# Mutating an antibody against a Galbibacter lipocalin

The starting design is an antibody Fv modelled on a lipocalin family protein from Galbibacter. Every structure and outcome here is computed, not measured.

Target: MKRFLFFSLLTLFITFTSCSNDDDGYTPYNQRLIGQWFLTGVTQNGMLTAPDECTSQTYLNFVNLEDVITQSYGKDMNDVCNSTAAEAFKYAVSENLQLVLFDDEEAFNIFDIIDLTGNELTIEDSGNGIQLVFQK

Starting design: VH: EVQLVQSGAEVKKPGESLRISCKGSGYSFTYRAIEWVRQMPGKGLEWMGDILPYNSGTTYSPSFQGHVTISADKSISTAYLQWSSLKASDTAMYYCARQRGAKSLALGYWGQGTLVTVSS VL: DIVMTQTPLSLPVTPGEPASISCKSSQSLLYELSGKNGLTWYLQKPGQSPQLLIYWASNRASGVPDRFSGSGSGTDFTLKISRVEAEDVGVYYCQNSYTALITFGQGTKLEIK

Predicted complex (target, then binder):
């Protein structure tokens, strides 16, 4: 039986071309995203499962309408909790309901927003079929 | 072009304080962590810690926790490494570095180094 | 802390011949969901700052000649130079780029013999 594997949210996606032509921060979704969201579900072996106590510290912190901080946590082979470095980005939500993380150096992560309520965010990397569920 | 420019070499005596600097340019300084790396004479590289200027969040190597202070002033795009009381064993080259880009902990940009010599 | 162990520590090479440096980590550096390995290689030429050679175990950094290649996964990684040139002299380091607590190997000094 596999443990939750350490991963970085930022390694799950291939960065591609620019955002859509007419979406420059779809403000109503940005406002709903504000806050700190902790990971509560990860697709693993085709099943959406709850992470362990270490991995569940993984977060997206939408600090304001423009900025997000993220950090990933996971257990190593010795069952010790480790993390990636915290990283800061700009973010936007496209008209196609894609969450885009970017900076002035071309890096983009594109997640499909599958669901967004007042306290639950589900995003998906459709290239890998991995869903991530966060709660605030 | 991304550049990290460090303050000049220092010659100090044991017990003195010191603050050295690393100024970043050519990128959005606030959004990228600055790493500090020590290299003692004739020795390898040792990571000391880092700071994310956005929120001044710091992480220290266990070997350096409590021995140095890492800080930043994002208004002037500058990170600092600081000792309150230098020891002869602090004699080393000190580098600042920044990750190559988002999504990577690889250090793509390095300062030129600051040589610190601590002797009586 | 993840311990990074390099072999050999000293590597004399005749120009034009290949070189190989091993780096082993005390635990896996594989992000299994993405398939990427958090392993980085640097060269520090005499009197210079370190320079990035390879990231994610096998990706060459910009401007790095294709005679340099990285391979491996999990705990075992290798840097190869297909034909050593005089400007390749210096100390090579591997780095744990898997967790925020960065650690380096001891270094491998490559010299022309």
């Amino acid at each position: 039986m596999k443990r939750f594997l350490f991963f970085s949210l930022l390694t799950l996606f291939i960065t591609f071309t620019s955002c859509s032509n007419d979406d420059d921060g779809y403000t109503p979704y940005n406002q709903r995203l504000i806050g700190q969201w902790f990971l509560t579900g990860v697709t693993q072996n085709g099943m959406l499962t709850a992470p362990d106590e270490c991995t569940s510290q993984t977060y997206l912190n939408f600090v304001n309408l423009e900025d997000v901080i993220t950090q990933s946590y996971g257990k190593d082979m010795n069952d010790v909790c480790n993390s990636t470095a915290a990283e800061a980005f700009k973010y936007a939500v496209s008209e196609n309901l894609q969450l885009v993380l970017f900076d002035d150096e071309e890096a983009f992560n594109i997640f499909d927003i599958i669901d967004l309520t007042g306290n639950e965010l589900t995003i998906e990397d459709s290239g890998n079929g991995i869903q991530l569920v966060f709660q605030k | 072009e991304v550049q990290l420019v460090q303050s000049g070499a220092e010659v100090k005596k044991p017990g003195e304080s010191l603050r050295i600097s690393c100024k970043g340019s050519g990128y959005s300084f606030t959004y990228r962590a600055i790493e500090w790396v020590r290299q003692m004479p004739g020795k390898g590289l040792e990571w000391m810690g880092d700071i994310l200027p956005y929120n001044s969040g710091t992480t220290y190597s266990p070997s350096f926790q409590g021995h140095v202070t890492i800080s930043a002033d994002k208004s002037i795009s500058t990170a600092y490494l600081q000792w309150s009381s230098l020891k002869a064993s602090d004699t080393a080259m000190y580098y600042c570095a920044r990750q190559r880009g988002a999504k990577s902990l690889a250090l793509g940009y390095w300062g030129q180094g600051t040589l610190v010599t601590v002797s009586s | 802390d993840i311990v990074m162990t390099q072999t050999p520590l000293s590597l004399p090479v005749t120009p034009g011949e290949p070189a190989s440096i091993s780096c082993k980590s005390s635990q896996s550096l594989l992000y299994e969901l993405s398939g990427k390995n958090g392993l980085t290689w640097y060269l520090q030429k005499p009197g210079q700052s370190p320079q990035l050679l390879i990231y994610w175990a096998s990706n060459r950094a910009s401007g790095v000649p294709d005679r340099f290649s990285g391979s491996g996964s999990g705990t075992d990684f290798t840097l190869k130079i297909s034909r050593v040139e005089a400007e390749d002299v210096g100390v090579y380091y591997c780095q744990n780029s898997y967790t925020a607590l960065i650690t380096f190997g001891q270094g491998t000094k490559l010299e022309i013999k």

Numbering is sequential along each chain. Antibody residues are marked HC (heavy chain) or LC (light chain), and unmarked residues belong to the target.

The HC loops rest on the strands bearing Asp67, Ile69 and Glu87 to Lys90. LC CDR1 lies along the hydrophobic N-terminal stretch from Leu5 to Leu12, while LC CDR3 reaches Asn82 to Ala85. Each trial is compared with the baseline, the best design so far.

## Trial 1: HC R32I

HC Arg32, in CDR1, forms a salt bridge with Asp103 and hydrogen-bonds to the Ala88 backbone. What does isoleucine do here?

Prediction: The mutation is expected to hurt badly, leaving no reliable binding pose. Isoleucine's side chain can make neither polar interaction, which probably explains the loss.

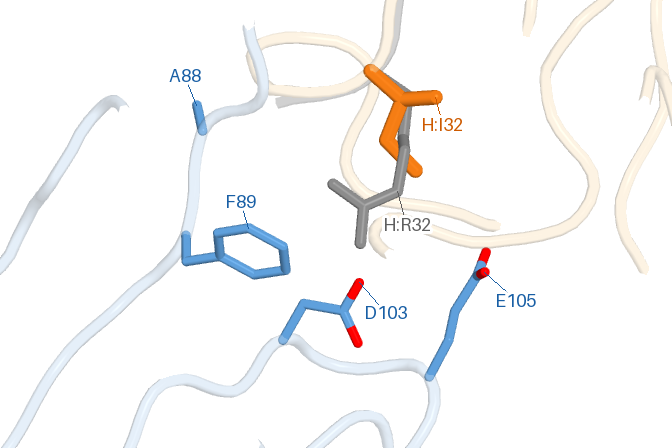
HC R32I overlaid on the baseline pose near Ala88 and Asp103, with the old side chain gray, the new one orange and target residues blue. These views use one predicted model apiece and draw its polar contacts as dashes; the text counts only contacts that most of the models share.

## Trial 2: HC K103G

HC Lys103, in CDR3, touches Asn109 and hydrogen-bonds to the backbones of Phe13 and Phe108, while its own backbone bonds to Glu87. What happens without its side chain?

Prediction: Predicted affinity rises sharply, and this becomes the baseline. Glycine keeps only the backbone bond to Glu87, and HC Leu52 leaves Ala86. Fitting a long side chain here may cost more than its contacts repay.

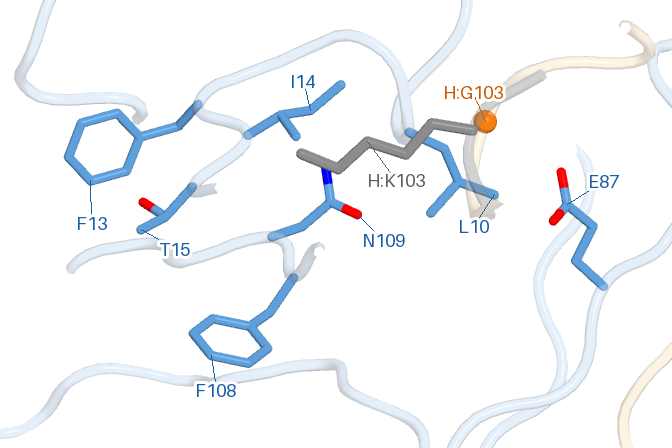
HC K103G with Phe13, Glu87, Phe108 and Asn109.

## Trial 3: HC L52P

HC Leu52, in CDR2, now rests against Ala88. How does proline compare?

Prediction: It is predicted to be severely damaging, and no dependable complex emerges. Proline may distort the loop as well as remove leucine's fit.

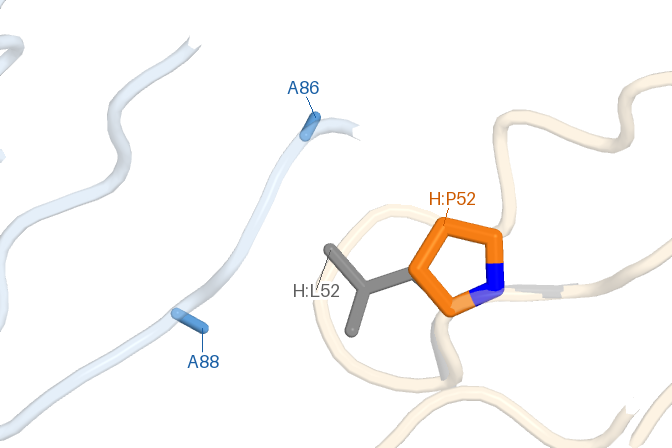
HC L52P overlaid on the baseline pose beside Ala86 and Ala88.

## Trial 4: HC Y31W/R32Y and LC Y31F/A100V

HC Tyr31 hydrogen-bonds to Asp67 and covers Ala88 to Lys90, and HC Arg32 pairs with Glu87 and Asp103. LC Tyr31 touches Phe6 to Ser8 and Thr11, while LC Ala100 lies along Ser83 to Ala85. What follows from changing all four?

Prediction: Predicted affinity falls steeply, and the pose becomes uncertain. Losing the arginine is a plausible cause, given trial 1, but the effects cannot be separated.

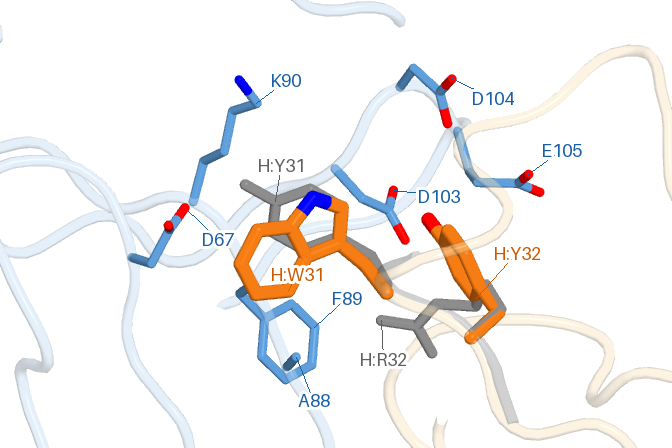
HC Y31W/R32Y overlaid on the baseline pose near Asp67, Lys90 and Asp103.

## Trial 5: LC L33P

LC Leu33, in CDR1, nestles against Phe7 and Ile130. What is proline's effect?

Prediction: The change is expected to hurt. Proline makes no lasting contact, and the pose shifts. LC CDR1 loses contacts with Leu5, Ser8 and Thr11, although the HC gains some with Ile69, Ala86 and Phe108. Leucine probably helps anchor its loop to this greasy patch.

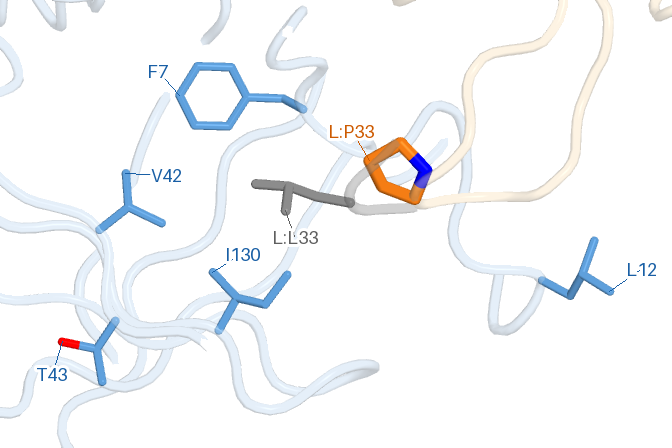
LC L33P with Phe7, Leu12 and Ile130.

## Trial 6: LC Y31A

The ring of LC Tyr31 spans Phe6, Phe7, Ser8 and Thr11. What if it is trimmed to alanine?

Prediction: Predicted affinity falls. Alanine only grazes Phe6, and LC Ser34 loses its hydrogen bond to Thr11, though HC Leu52 regains Ala86. The broad ring likely holds this stretch against the loop.

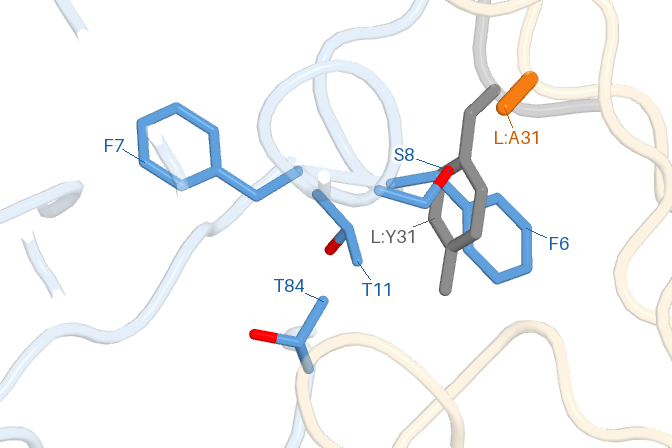
LC Y31A with Phe6, Phe7, Ser8 and Thr11.

## Trial 7: HC G103W

HC Gly103 contributes a backbone hydrogen bond to Glu87. How does tryptophan fare?

Prediction: It is predicted to be strongly damaging. Tryptophan keeps that bond, reaches Leu9, Thr70 and Phe89, and hydrogen-bonds to Asn109. However, the pose moves and LC CDR1 loses contacts with Leu5, Phe7 and Thr11. Local gains apparently come at the expense of the wider fit.

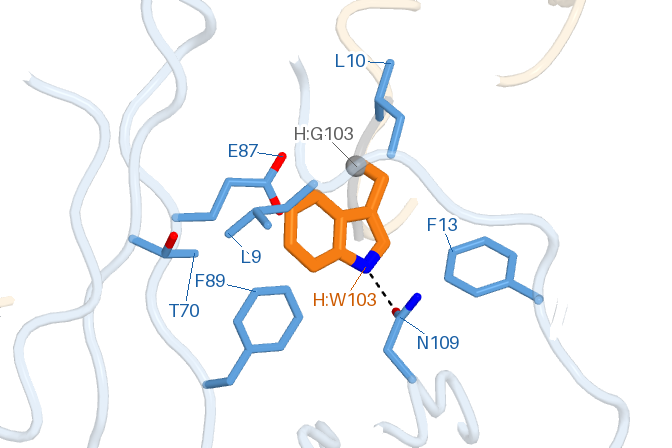
HC G103W with Leu9, Thr70, Glu87, Phe89 and Asn109.

## Trial 8: LC S34F

LC Ser34, in CDR1, sits against Thr11 and hydrogen-bonds to it. What does phenylalanine bring?

Prediction: A large drop in predicted affinity follows, with no trustworthy pose. The ring lacks serine's hydroxyl and may be too big, despite the hydrophobic surroundings.

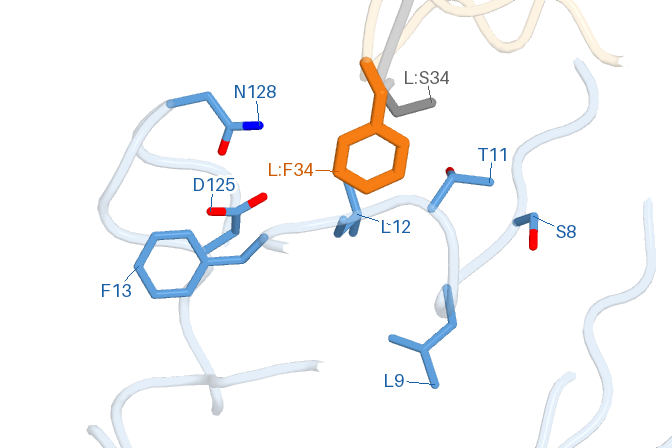
LC S34F overlaid on the baseline pose near Thr11, Leu12 and Phe13.

## Trial 9: HC L52M

HC Leu52 contacts Ala88. How does methionine, another hydrophobic residue, compare?

Prediction: It is expected to hurt greatly, and the model finds no convincing pose. With proline also faring poorly, leucine's branched shape may matter, but its modest contact does not explain so large an effect.

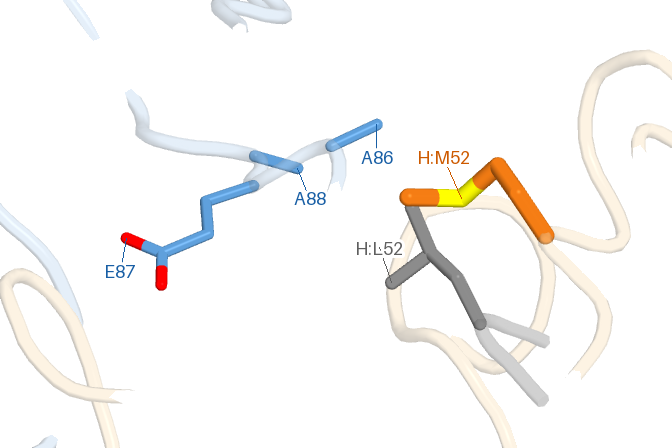
HC L52M with Ala86, Glu87 and Ala88.

## Trial 10: HC Y54R/A102S and LC L30Y/Y55F

HC Tyr54, in CDR2, covers Val63, Ile69 and Ala88 and hydrogen-bonds to Asp67. HC Ala102 touches Phe89, LC Leu30 brushes Phe6, and framework residue LC Tyr55 has no lasting contact. How does this combination fare?

Prediction: The set is predicted to be very damaging, with no well-defined pose. Arginine could pair with Asp67 but may suit the hydrophobic surface poorly. No single mutation can be blamed.

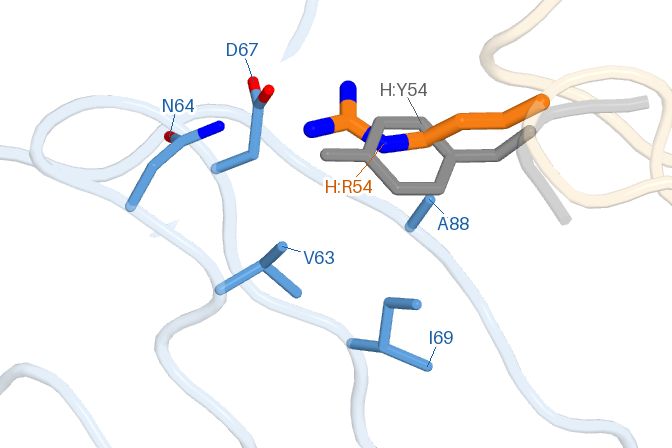
HC Y54R overlaid on the baseline pose near Val63, Asp67 and Ile69.

## Trial 11: HC Y54W

HC Tyr54 combines ring contacts on Val63, Ile69 and Ala88 with a hydrogen bond to Asp67. What does a larger aromatic do?

Prediction: Predicted affinity falls sharply, and the antibody cannot be placed reliably. Tryptophan probably cannot reproduce both tyrosine's fit and its hydroxyl bond.

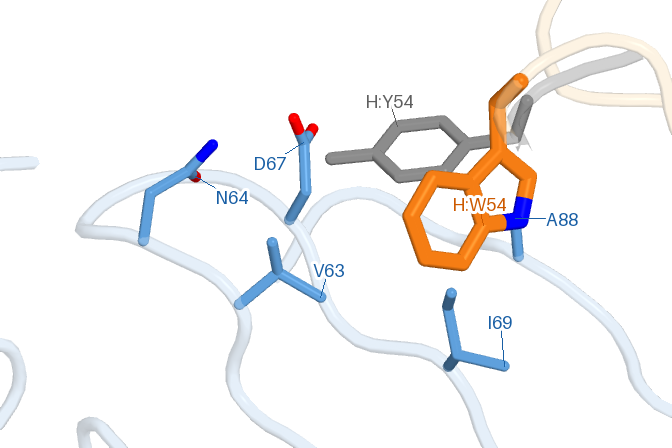
HC Y54W overlaid on the baseline pose near Val63, Asp67, Ile69 and Ala88.

## Trial 12: HC Y54F/L105A and LC S28V/A100P

HC Tyr54 bonds to Asp67, and LC Ala100 forms a backbone hydrogen bond with Ser83. HC Leu105 and LC Ser28 just skim Ala85 and Met77, respectively. What do these mutations do together?

Prediction: They are expected to hurt. HC Phe54 and LC Pro100 keep their predecessors' packing but lose the hydrogen bonds. LC Val28 settles against Met77, while HC Ala105 makes no steady contact and LC Leu33 leaves Ile130. The missing bonds are plausible causes, though neither is isolated.

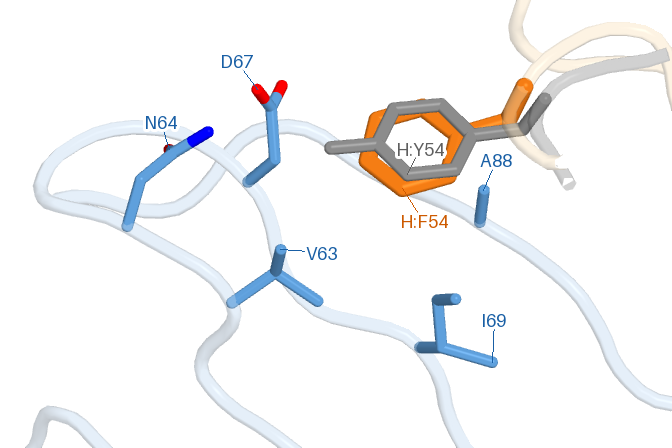
HC Y54F with Val63, Asp67, Ile69 and Ala88.

## Trial 13: LC Q27R

LC Gln27, in CDR1, lies against Asp76. What is the effect of arginine?

Prediction: It is predicted to be advantageous and joins the baseline. Arginine forms a salt bridge with Asp76 and a hydrogen bond to Asn82, while LC Trp56 loses touch with Ile14. Complementing the acidic residue likely accounts for the gain.

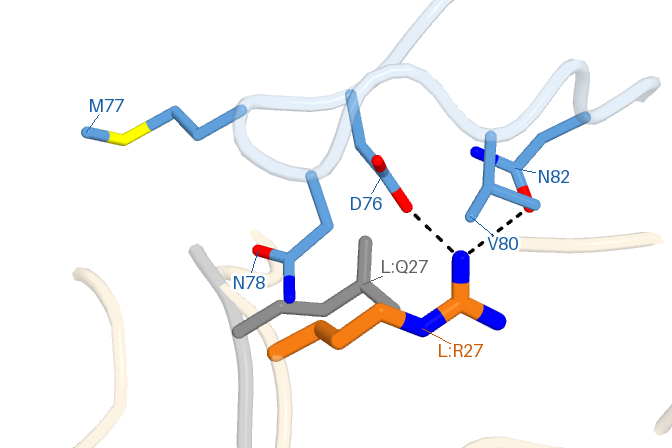
LC Q27R with Asp76, Met77 and Asn82.

## Trial 14: HC G103K

HC Gly103 still bonds to Glu87 through its backbone. What happens when lysine returns in this baseline?

Prediction: Predicted affinity falls steeply. Lysine keeps the bond and touches Leu10 and Ile14, and HC Tyr54 gains a bond to Asn64. But HC Arg32 loses its salt bridge with Glu87, and contacts with Ala85 and Ser8 disappear. As with tryptophan, bulk here seems to disturb the surrounding interface.

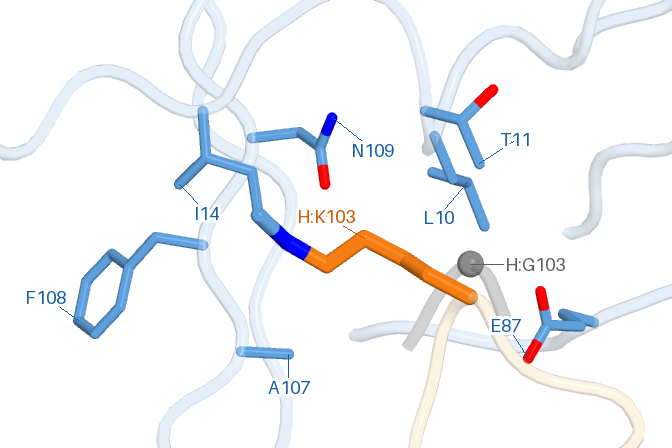
HC G103K with Leu10, Ile14 and Glu87.

## Trial 15: HC G101K and LC R27Q/S28L/E32D

HC Gly101, in CDR3, and LC Ser28 have no steady contacts. LC Arg27 engages Asp76 and Asn82, while LC Glu32 touches Leu5 and shares a backbone bond with Phe6. How does this set compare?

Prediction: It is expected to help, and all four mutations carry forward. HC Lys101 pairs with Glu106 and leans on Phe108, and LC Leu28 meets Met77. LC Asp32 keeps the earlier contacts and adds a bond to the Leu5 backbone. LC Gln27 hydrogen-bonds to Asp76. These additions may outweigh the lost arginine salt bridge, but individual credit cannot be assigned.

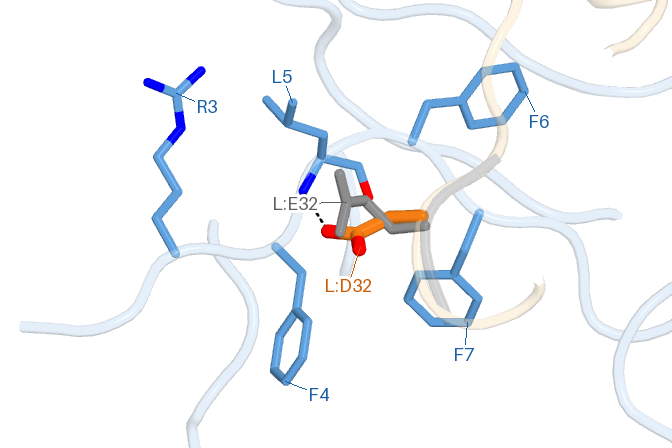
LC E32D with Phe4, Leu5, Phe6 and Phe7.

## Trial 16: HC Y31F/Y54W and LC L28G/T99S

HC Tyr31 and HC Tyr54 both hydrogen-bond to Asp67. LC Leu28 touches Met77, and LC Thr99 touches Asn82. What results from replacing them together?

Prediction: The combination is predicted to be highly damaging, leaving the pose unresolved. Both hydroxyls facing Asp67 are gone. HC Y54W, very damaging alone in trial 11, could be explanation enough.

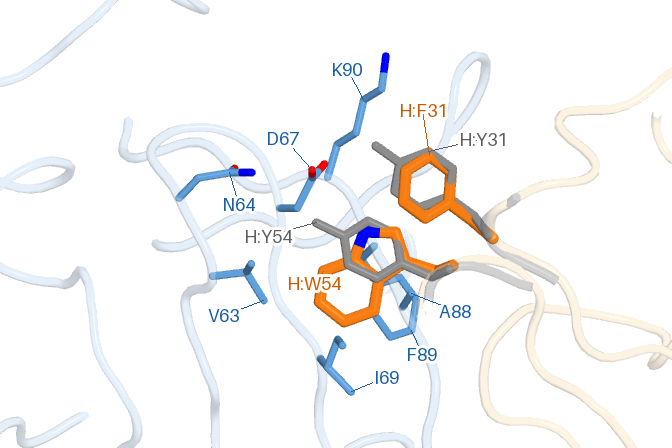
HC Y31F/Y54W overlaid on the baseline pose near Asp67, Ile69 and Lys90.

## What the target wants from a binder

The best design comes from trial 15 and carries HC G101K/K103G and LC S28L/E32D. Its predicted affinity is far above the start's, and its interface is modelled with confidence.

Final design: VH: EVQLVQSGAEVKKPGESLRISCKGSGYSFTYRAIEWVRQMPGKGLEWMGDILPYNSGTTYSPSFQGHVTISADKSISTAYLQWSSLKASDTAMYYCARQRKAGSLALGYWGQGTLVTVSS VL: DIVMTQTPLSLPVTPGEPASISCKSSQLLLYDLSGKNGLTWYLQKPGQSPQLLIYWASNRASGVPDRFSGSGSGTDFTLKISRVEAEDVGVYYCQNSYTALITFGQGTKLEIK

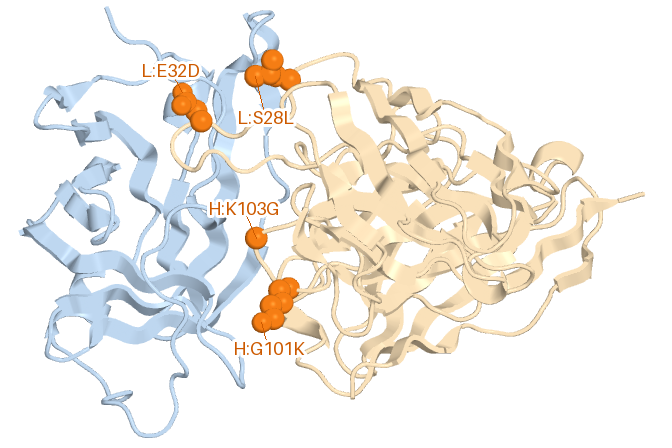
The final complex, with the target pale blue, the binder pale orange and side chains that differ from the start as orange spheres.

On the target's strands, the predictions favor HC Tyr54, with its ring on Val63 and Ile69 and its hydroxyl on Asp67. HC Tyr31 shares this site but is never mutated alone. They also favor HC Leu52 and HC Arg32 beside Ala88, and side-chain-free HC Gly103 at Glu87.

Along the N-terminal stretch, they favor aromatic LC Tyr31, hydrophobic LC Leu33 and small, polar LC Ser34. At Asp76, LC Arg27 is expected to help, although the best design uses glutamine. HC Lys101 at Glu106, LC Leu28 at Met77 and LC Asp32 at Leu5 are supported only as a group.

The predictions argue against bulk at HC 103 or LC 34, proline at HC 52 or LC 33, and stripping away polar partners of the target's acidic residues. Even similar residues, methionine at HC 52 and tryptophan at HC 54, fare poorly, and extra contacts seem worthwhile only when the rest of the interface stays seated.